# Substitutions in an antibody Fv against UPF0146 protein HA275_00930

The target was UPF0146 protein HA275_00930 from a Halobacteriales archaeon.

Target sequence: MHSDSTTSLLSILRPFKRLVEVGIGSRFDVAHSLSENRIIVATDIHQCNPPDGVQFVLDDICDPLLDLYSKADIIYALNLPPELHQPTLNVALQVKSKFLFTTLGNDFPEIPVRIETTPGETIYWALE

Starting Fv, with heavy (HC) and light (LC) chains each numbered sequentially: VH: EVQLLESGGGLVQPGGSLRLSCAASGFSISNSDMNWVRQAPGKGLEWVSSIYSNNGATYYADSVKGRFTISRDNSKNTLYLQMNSLRAEDTAVYYCAGETLIPAIDVWGQGTTVTVSS VL: DIQMTQSPSSLSASVGDRVTITCRSSQRSGSAVNWYQQKPGKAPKLLIFVAKILQSGVPSRFRGSGSETDFTLTISGLQPEDSATYYCQQNYNSPLTFGGGTKVEIK

All structures and binding changes were computational predictions, not measurements.

1. LC F49V replaced a framework phenylalanine that grazed target Val57 and Leu68. With this substitution, the Fv was predicted to bind less strongly, and the starting design remained the template. The variant could not be placed reliably, but valine may have been too short to reach this hydrophobic patch.

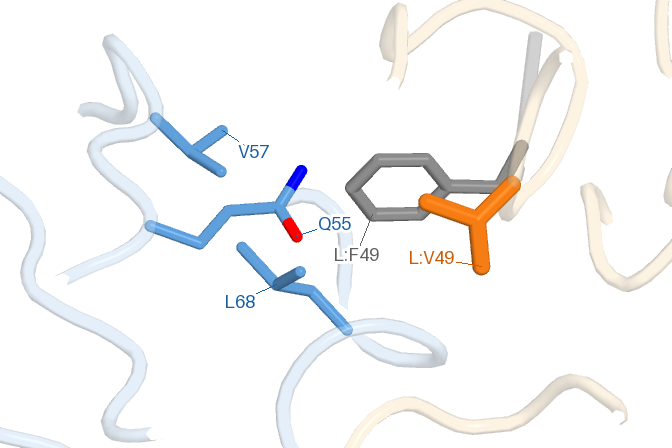
LC F49V, with the old side chain in gray, the new one in orange, and target Gln55, Val57 and Leu68 in blue. The close-ups each come from a single predicted structure, whose polar contacts are dashed; the discussion ignores those that don't recur across predictions.

2. HC I102Y changed a CDR-H3 isoleucine in light contact with target Val41 and Lys71. Introducing it lowered predicted binding, and the template was kept. The new contacts were uncertain; the ring was possibly too bulky here.

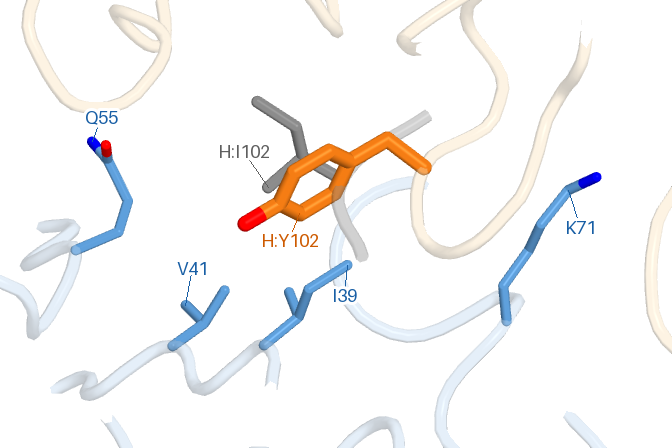
HC I102Y with target Ile39, Val41, Gln55 and Lys71.

3. HC T100I altered a CDR-H3 threonine that rested against target Ile39. As a result, computed affinity fell, so Thr100 stayed. No dependable structure emerged to distinguish the effect of added bulk from that of the missing hydroxyl.

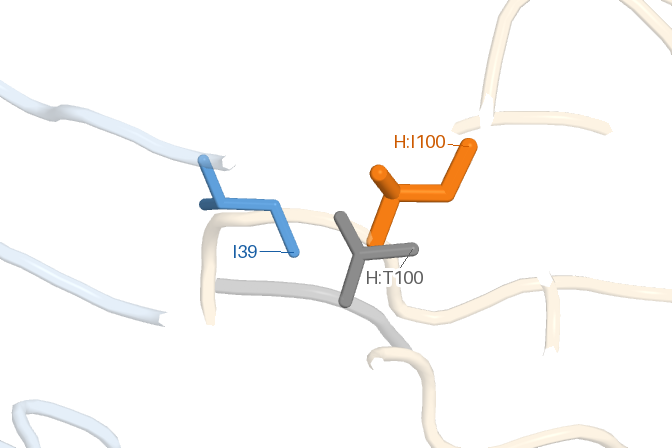
HC T100I with target Ile39.

4. HC D33N neutralized a CDR-H1 aspartate that formed a salt bridge with target Lys71. In this design, predicted binding suffered greatly, and Asp33 was retained. The binding mode was unresolved, but because asparagine has nearly the same shape, loss of the charge was the likely cause.

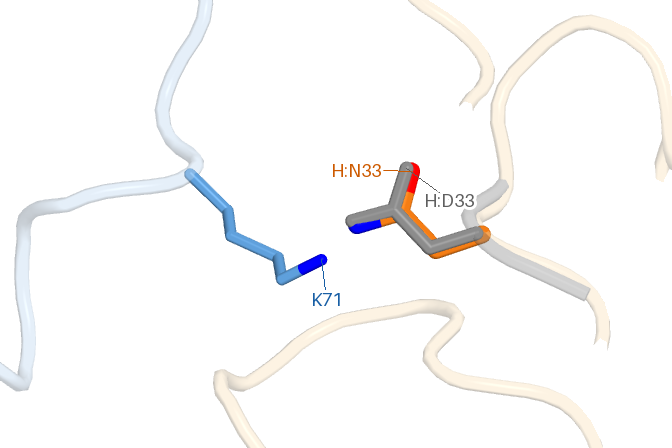
HC D33N, overlaid on the template's pose, with target Lys71.

5. HC S53V replaced a CDR-H2 serine that lay just within reach of target Arg18. Introduced into the template, it was a predicted improvement and was carried forward. Val53 also made only marginal contact with Arg18, so the contacts did not explain the gain, although valine may have better suited the aliphatic stem of the arginine.

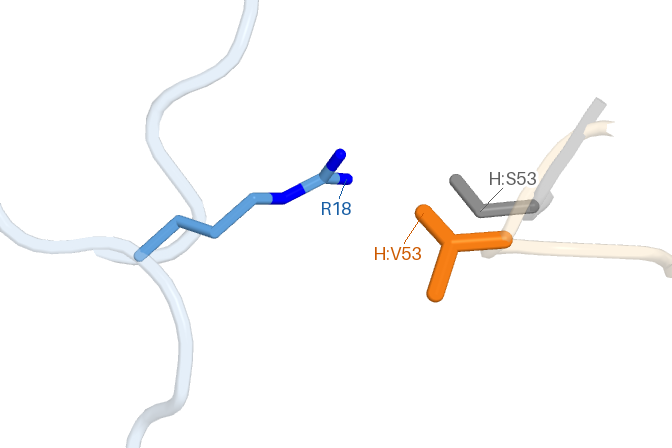
HC S53V with target Arg18.

6. HC V53E put an acidic side chain in place of the valine bordering target Arg18. The variant was modelled as a severely compromised binder, and Val53 stayed. Its placement was uncertain. A nearby arginine was evidently not enough to favor glutamate, perhaps because the carboxylate lost hydration without reaching a good salt-bridge geometry.

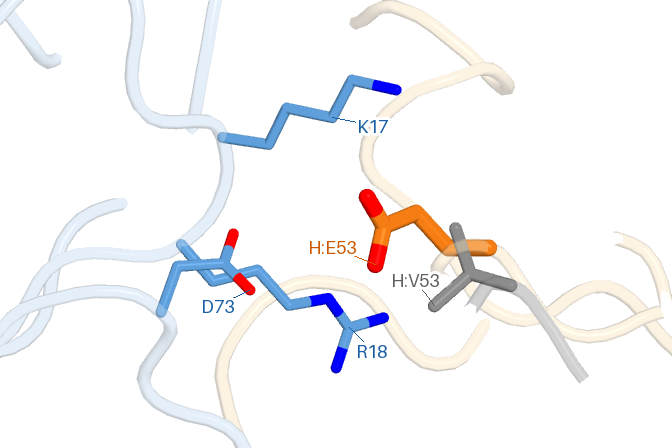
HC V53E with target Lys17, Arg18 and Asp73.

7. HC P103T exchanged a CDR-H3 proline that lay against target Lys71. So edited, the Fv was expected to bind far less strongly, and the template was unchanged. No reliable complex was obtained. Proline restricts the backbone, and its removal may have loosened the loop.

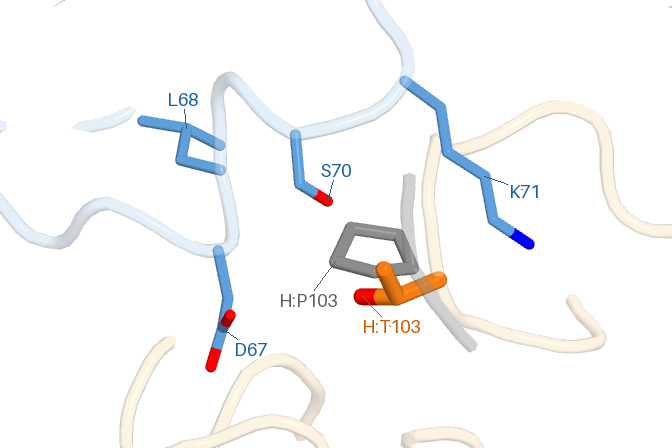
HC P103T with target Asp67, Leu68, Ser70 and Lys71.

8. HC L101V shortened a CDR-H3 leucine in contact with target Arg18, Ile40 and Val41. Introducing it raised predicted binding sharply, and it joined HC S53V in the template. Val101 sat against target Arg18, Ile39 and Val41, while LC Gln55 gained a hydrogen bond to target Gln55. The smaller hydrophobic side chain probably let the Fv settle better against the target's strands.

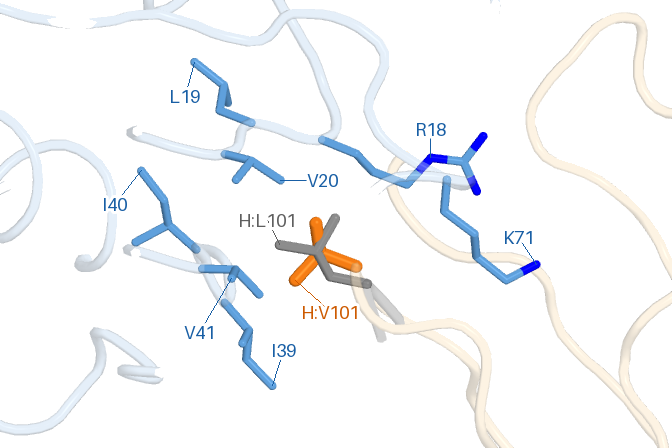
HC L101V with target residues including Arg18, Ile39, Ile40 and Val41.

9. HC T100V swapped a hydroxyl for a methyl group on the threonine contacting target Ile39. As a result, much computed affinity was lost, and Thr100 was kept. Val100 only brushed target Arg18 and Ile39, HC Val101 lost its packing against Arg18, and the hydrogen bond from LC Gln55 disappeared. Since valine matches threonine in size and isoleucine had also fared worse, the hydroxyl may have helped to position the loop.

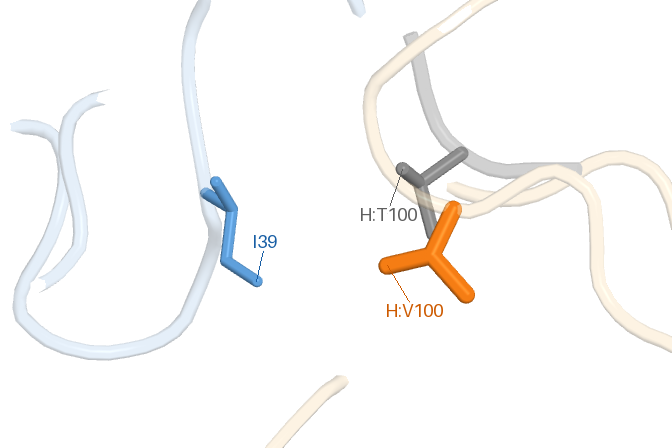
HC T100V with target Ile39.

10. HC P103S placed a small polar residue where proline met target Lys71. Here, modelled binding suffered heavily, and the design was set aside. The contacts could not be assigned, but the similar results for serine and threonine suggested that losing the proline ring mattered more than the size of its replacement.

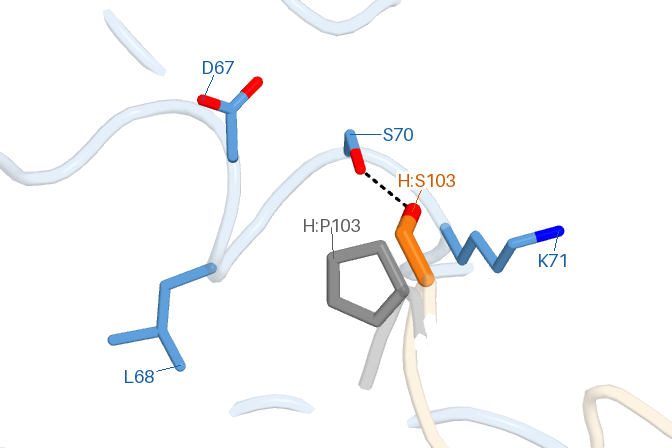
HC P103S with target Asp67, Leu68, Ser70 and Lys71.

11. LC G30S added a side chain to a CDR-L1 glycine that skimmed target Asp67. Introduced into the template, it was an improvement for predicted binding and was adopted. Ser30 formed a hydrogen bond with Asp67, and LC Phe49 now packed against target Val57. A short hydrogen-bond donor probably suited the carboxylate on this target helix.

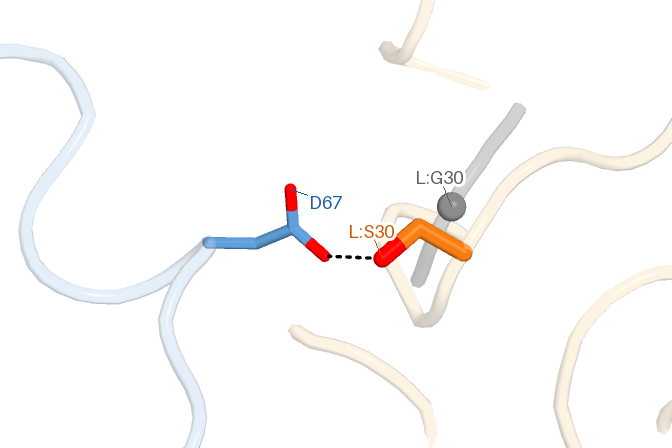
LC G30S with target Asp67.

12. HC T100V was repeated in the updated template, where Thr100 still lay against target Ile39. The variant behaved as a much poorer binder in the prediction and was not kept. Val100 scarcely reached Ile39, and although HC Glu99 gained a backbone hydrogen bond with target Arg18, HC Val53 and Val101 both lost their packing against that arginine. This again suggested that threonine helped to position neighboring residues.

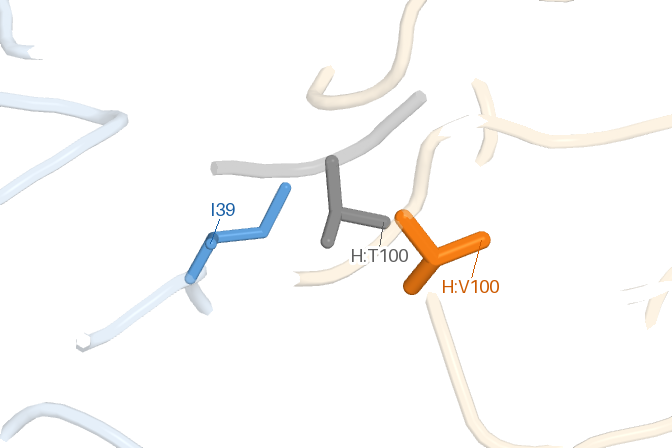
HC T100V in the updated template, with target Ile39.

13. LC S30R put a long, basic side chain in place of the serine hydrogen-bonded to target Asp67. With this change, the Fv was predicted to bind much less strongly, so Ser30 remained. No trustworthy pose was found. Despite its complementary charge, arginine may have been too large for a site that accommodated glycine and serine.

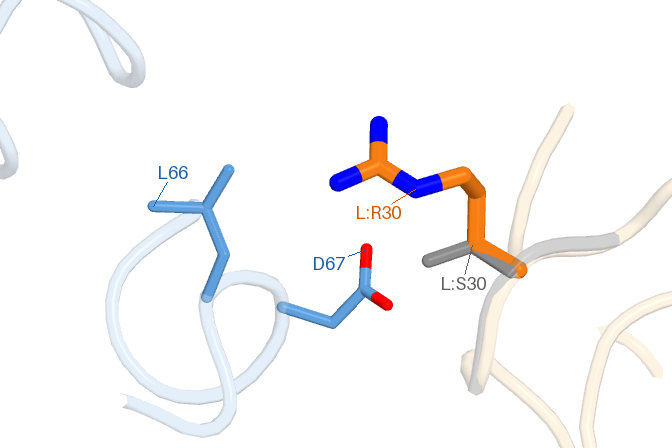
LC S30R, overlaid on the template's pose, with target Leu66 and Asp67.

14. HC I102F replaced the isoleucine that by now packed against target Gln55. Introducing it lowered expected binding steeply, and Ile102 was retained. The geometry was uncertain, but together with the tyrosine result this pointed to a poor fit for aromatic rings.

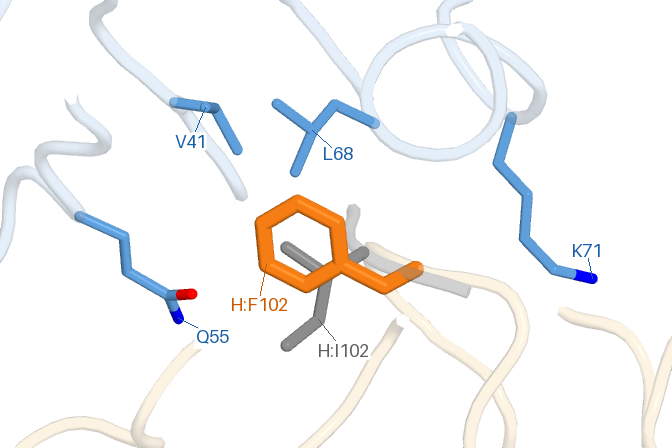
HC I102F with target Val41, Gln55, Leu68 and Lys71.

15. HC D33Y exchanged the aspartate that now formed salt bridges with target Arg18 and Lys71. As a result, predicted affinity dropped markedly, and the template stood. The complex could not be modelled with confidence. Like asparagine, tyrosine removed the negative charge, which was the likeliest shared explanation.

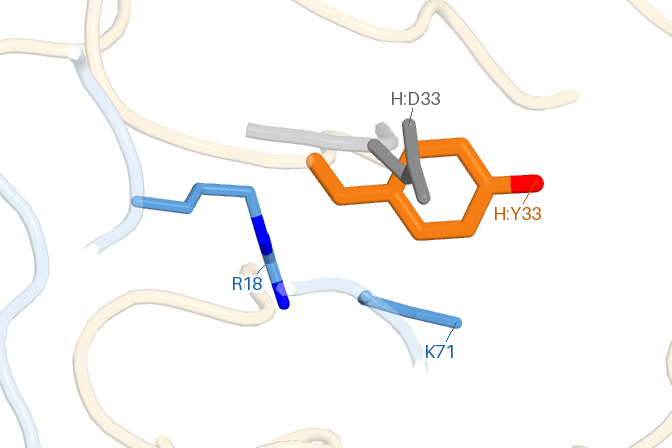
HC D33Y with target Arg18 and Lys71.

16. LC A32I enlarged a CDR-L1 alanine that sat against target Asp67. In this case, computed binding suffered, and Ala32 stayed. Ile32 still contacted Asp67, but LC Phe49 lost its packing against target Val57, suggesting that the extra bulk had shifted the light chain.

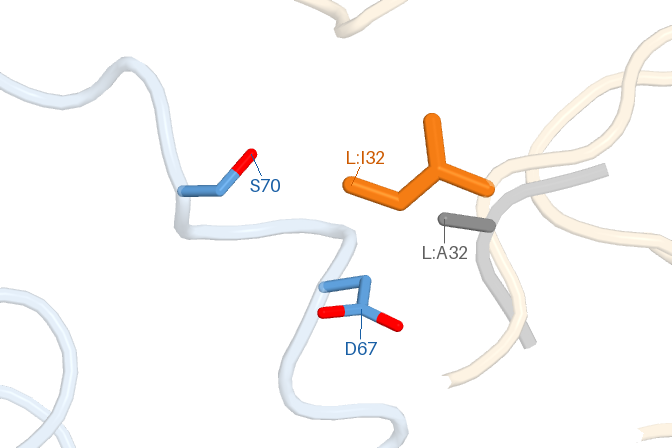
LC A32I with target Asp67 and Ser70.

17. HC P103K replaced the proline, now in loose contact with target Asp67, Leu68, Ser70 and Lys71. Introduced into the template, it was a large setback for predicted binding and was dropped. Lys103 formed a salt bridge with Asp67 and packed against Lys71. However, HC Glu99 lost its packing against Lys71, LC Ala32 its packing against Asp67, and LC Gln55 its hydrogen bond. As with threonine and serine, a change in loop shape was plausible, and the new ion pair apparently could not compensate.

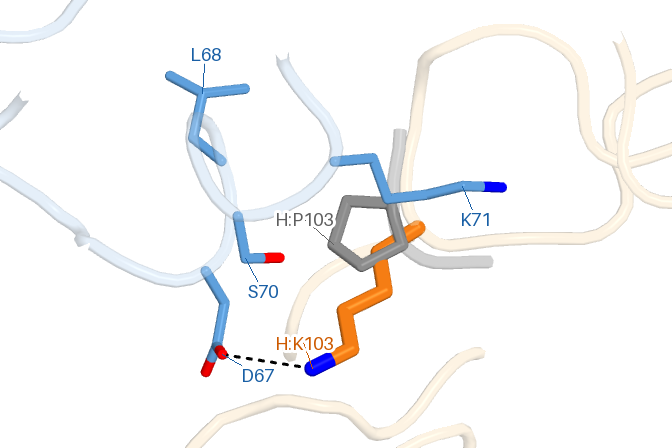
HC P103K with target Asp67, Leu68, Ser70 and Lys71.

The best overall was design 11, which carried HC S53V, HC L101V and LC G30S. It had a confidently modelled interface and was predicted to bind far better than the starting Fv.

Final sequence: VH: EVQLLESGGGLVQPGGSLRLSCAASGFSISNSDMNWVRQAPGKGLEWVSSIYVNNGATYYADSVKGRFTISRDNSKNTLYLQMNSLRAEDTAVYYCAGETVIPAIDVWGQGTTVTVSS VL: DIQMTQSPSSLSASVGDRVTITCRSSQRSSSAVNWYQQKPGKAPKLLIFVAKILQSGVPSRFRGSGSETDFTLTISGLQPEDSATYYCQQNYNSPLTFGGGTKVEIK

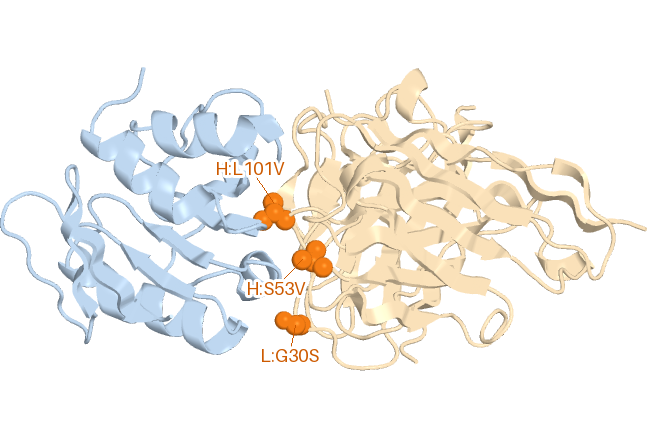
The final complex, with the target in pale blue, the Fv in pale orange and the substituted side chains as orange spheres.

Against this target, the predictions favored acidic residues at specific sites: HC Asp33 paired with target Arg18 and Lys71, and HC Glu99, which was never varied, paired with Lys71. Compact aliphatic residues were preferred along the target's strands, with HC Val53 against Lys17 and Arg18, HC Val101 against Arg18 and Ile39 through Val41, and HC Ile102 against Gln55. HC Thr100 and Pro103 outperformed every replacement tried, probably by maintaining the shape of CDR-H3.

On the light chain, the predictions favored small residues around target Asp67, namely the hydrogen-bonding LC Ser30 and the closely packed LC Ala32. The hydrophobic LC Phe49 and Ile53 together covered target Val57, Leu65 and Leu68, while LC Gln55 hydrogen-bonded to target Gln55.

The predictions argued against neutralizing HC Asp33, placing aromatic rings at HC 102, shrinking LC Phe49 or enlarging LC Ala32. They also disfavored new charges at HC 53, HC 103 and LC 30, even though an opposite charge lay nearby on the target in each case.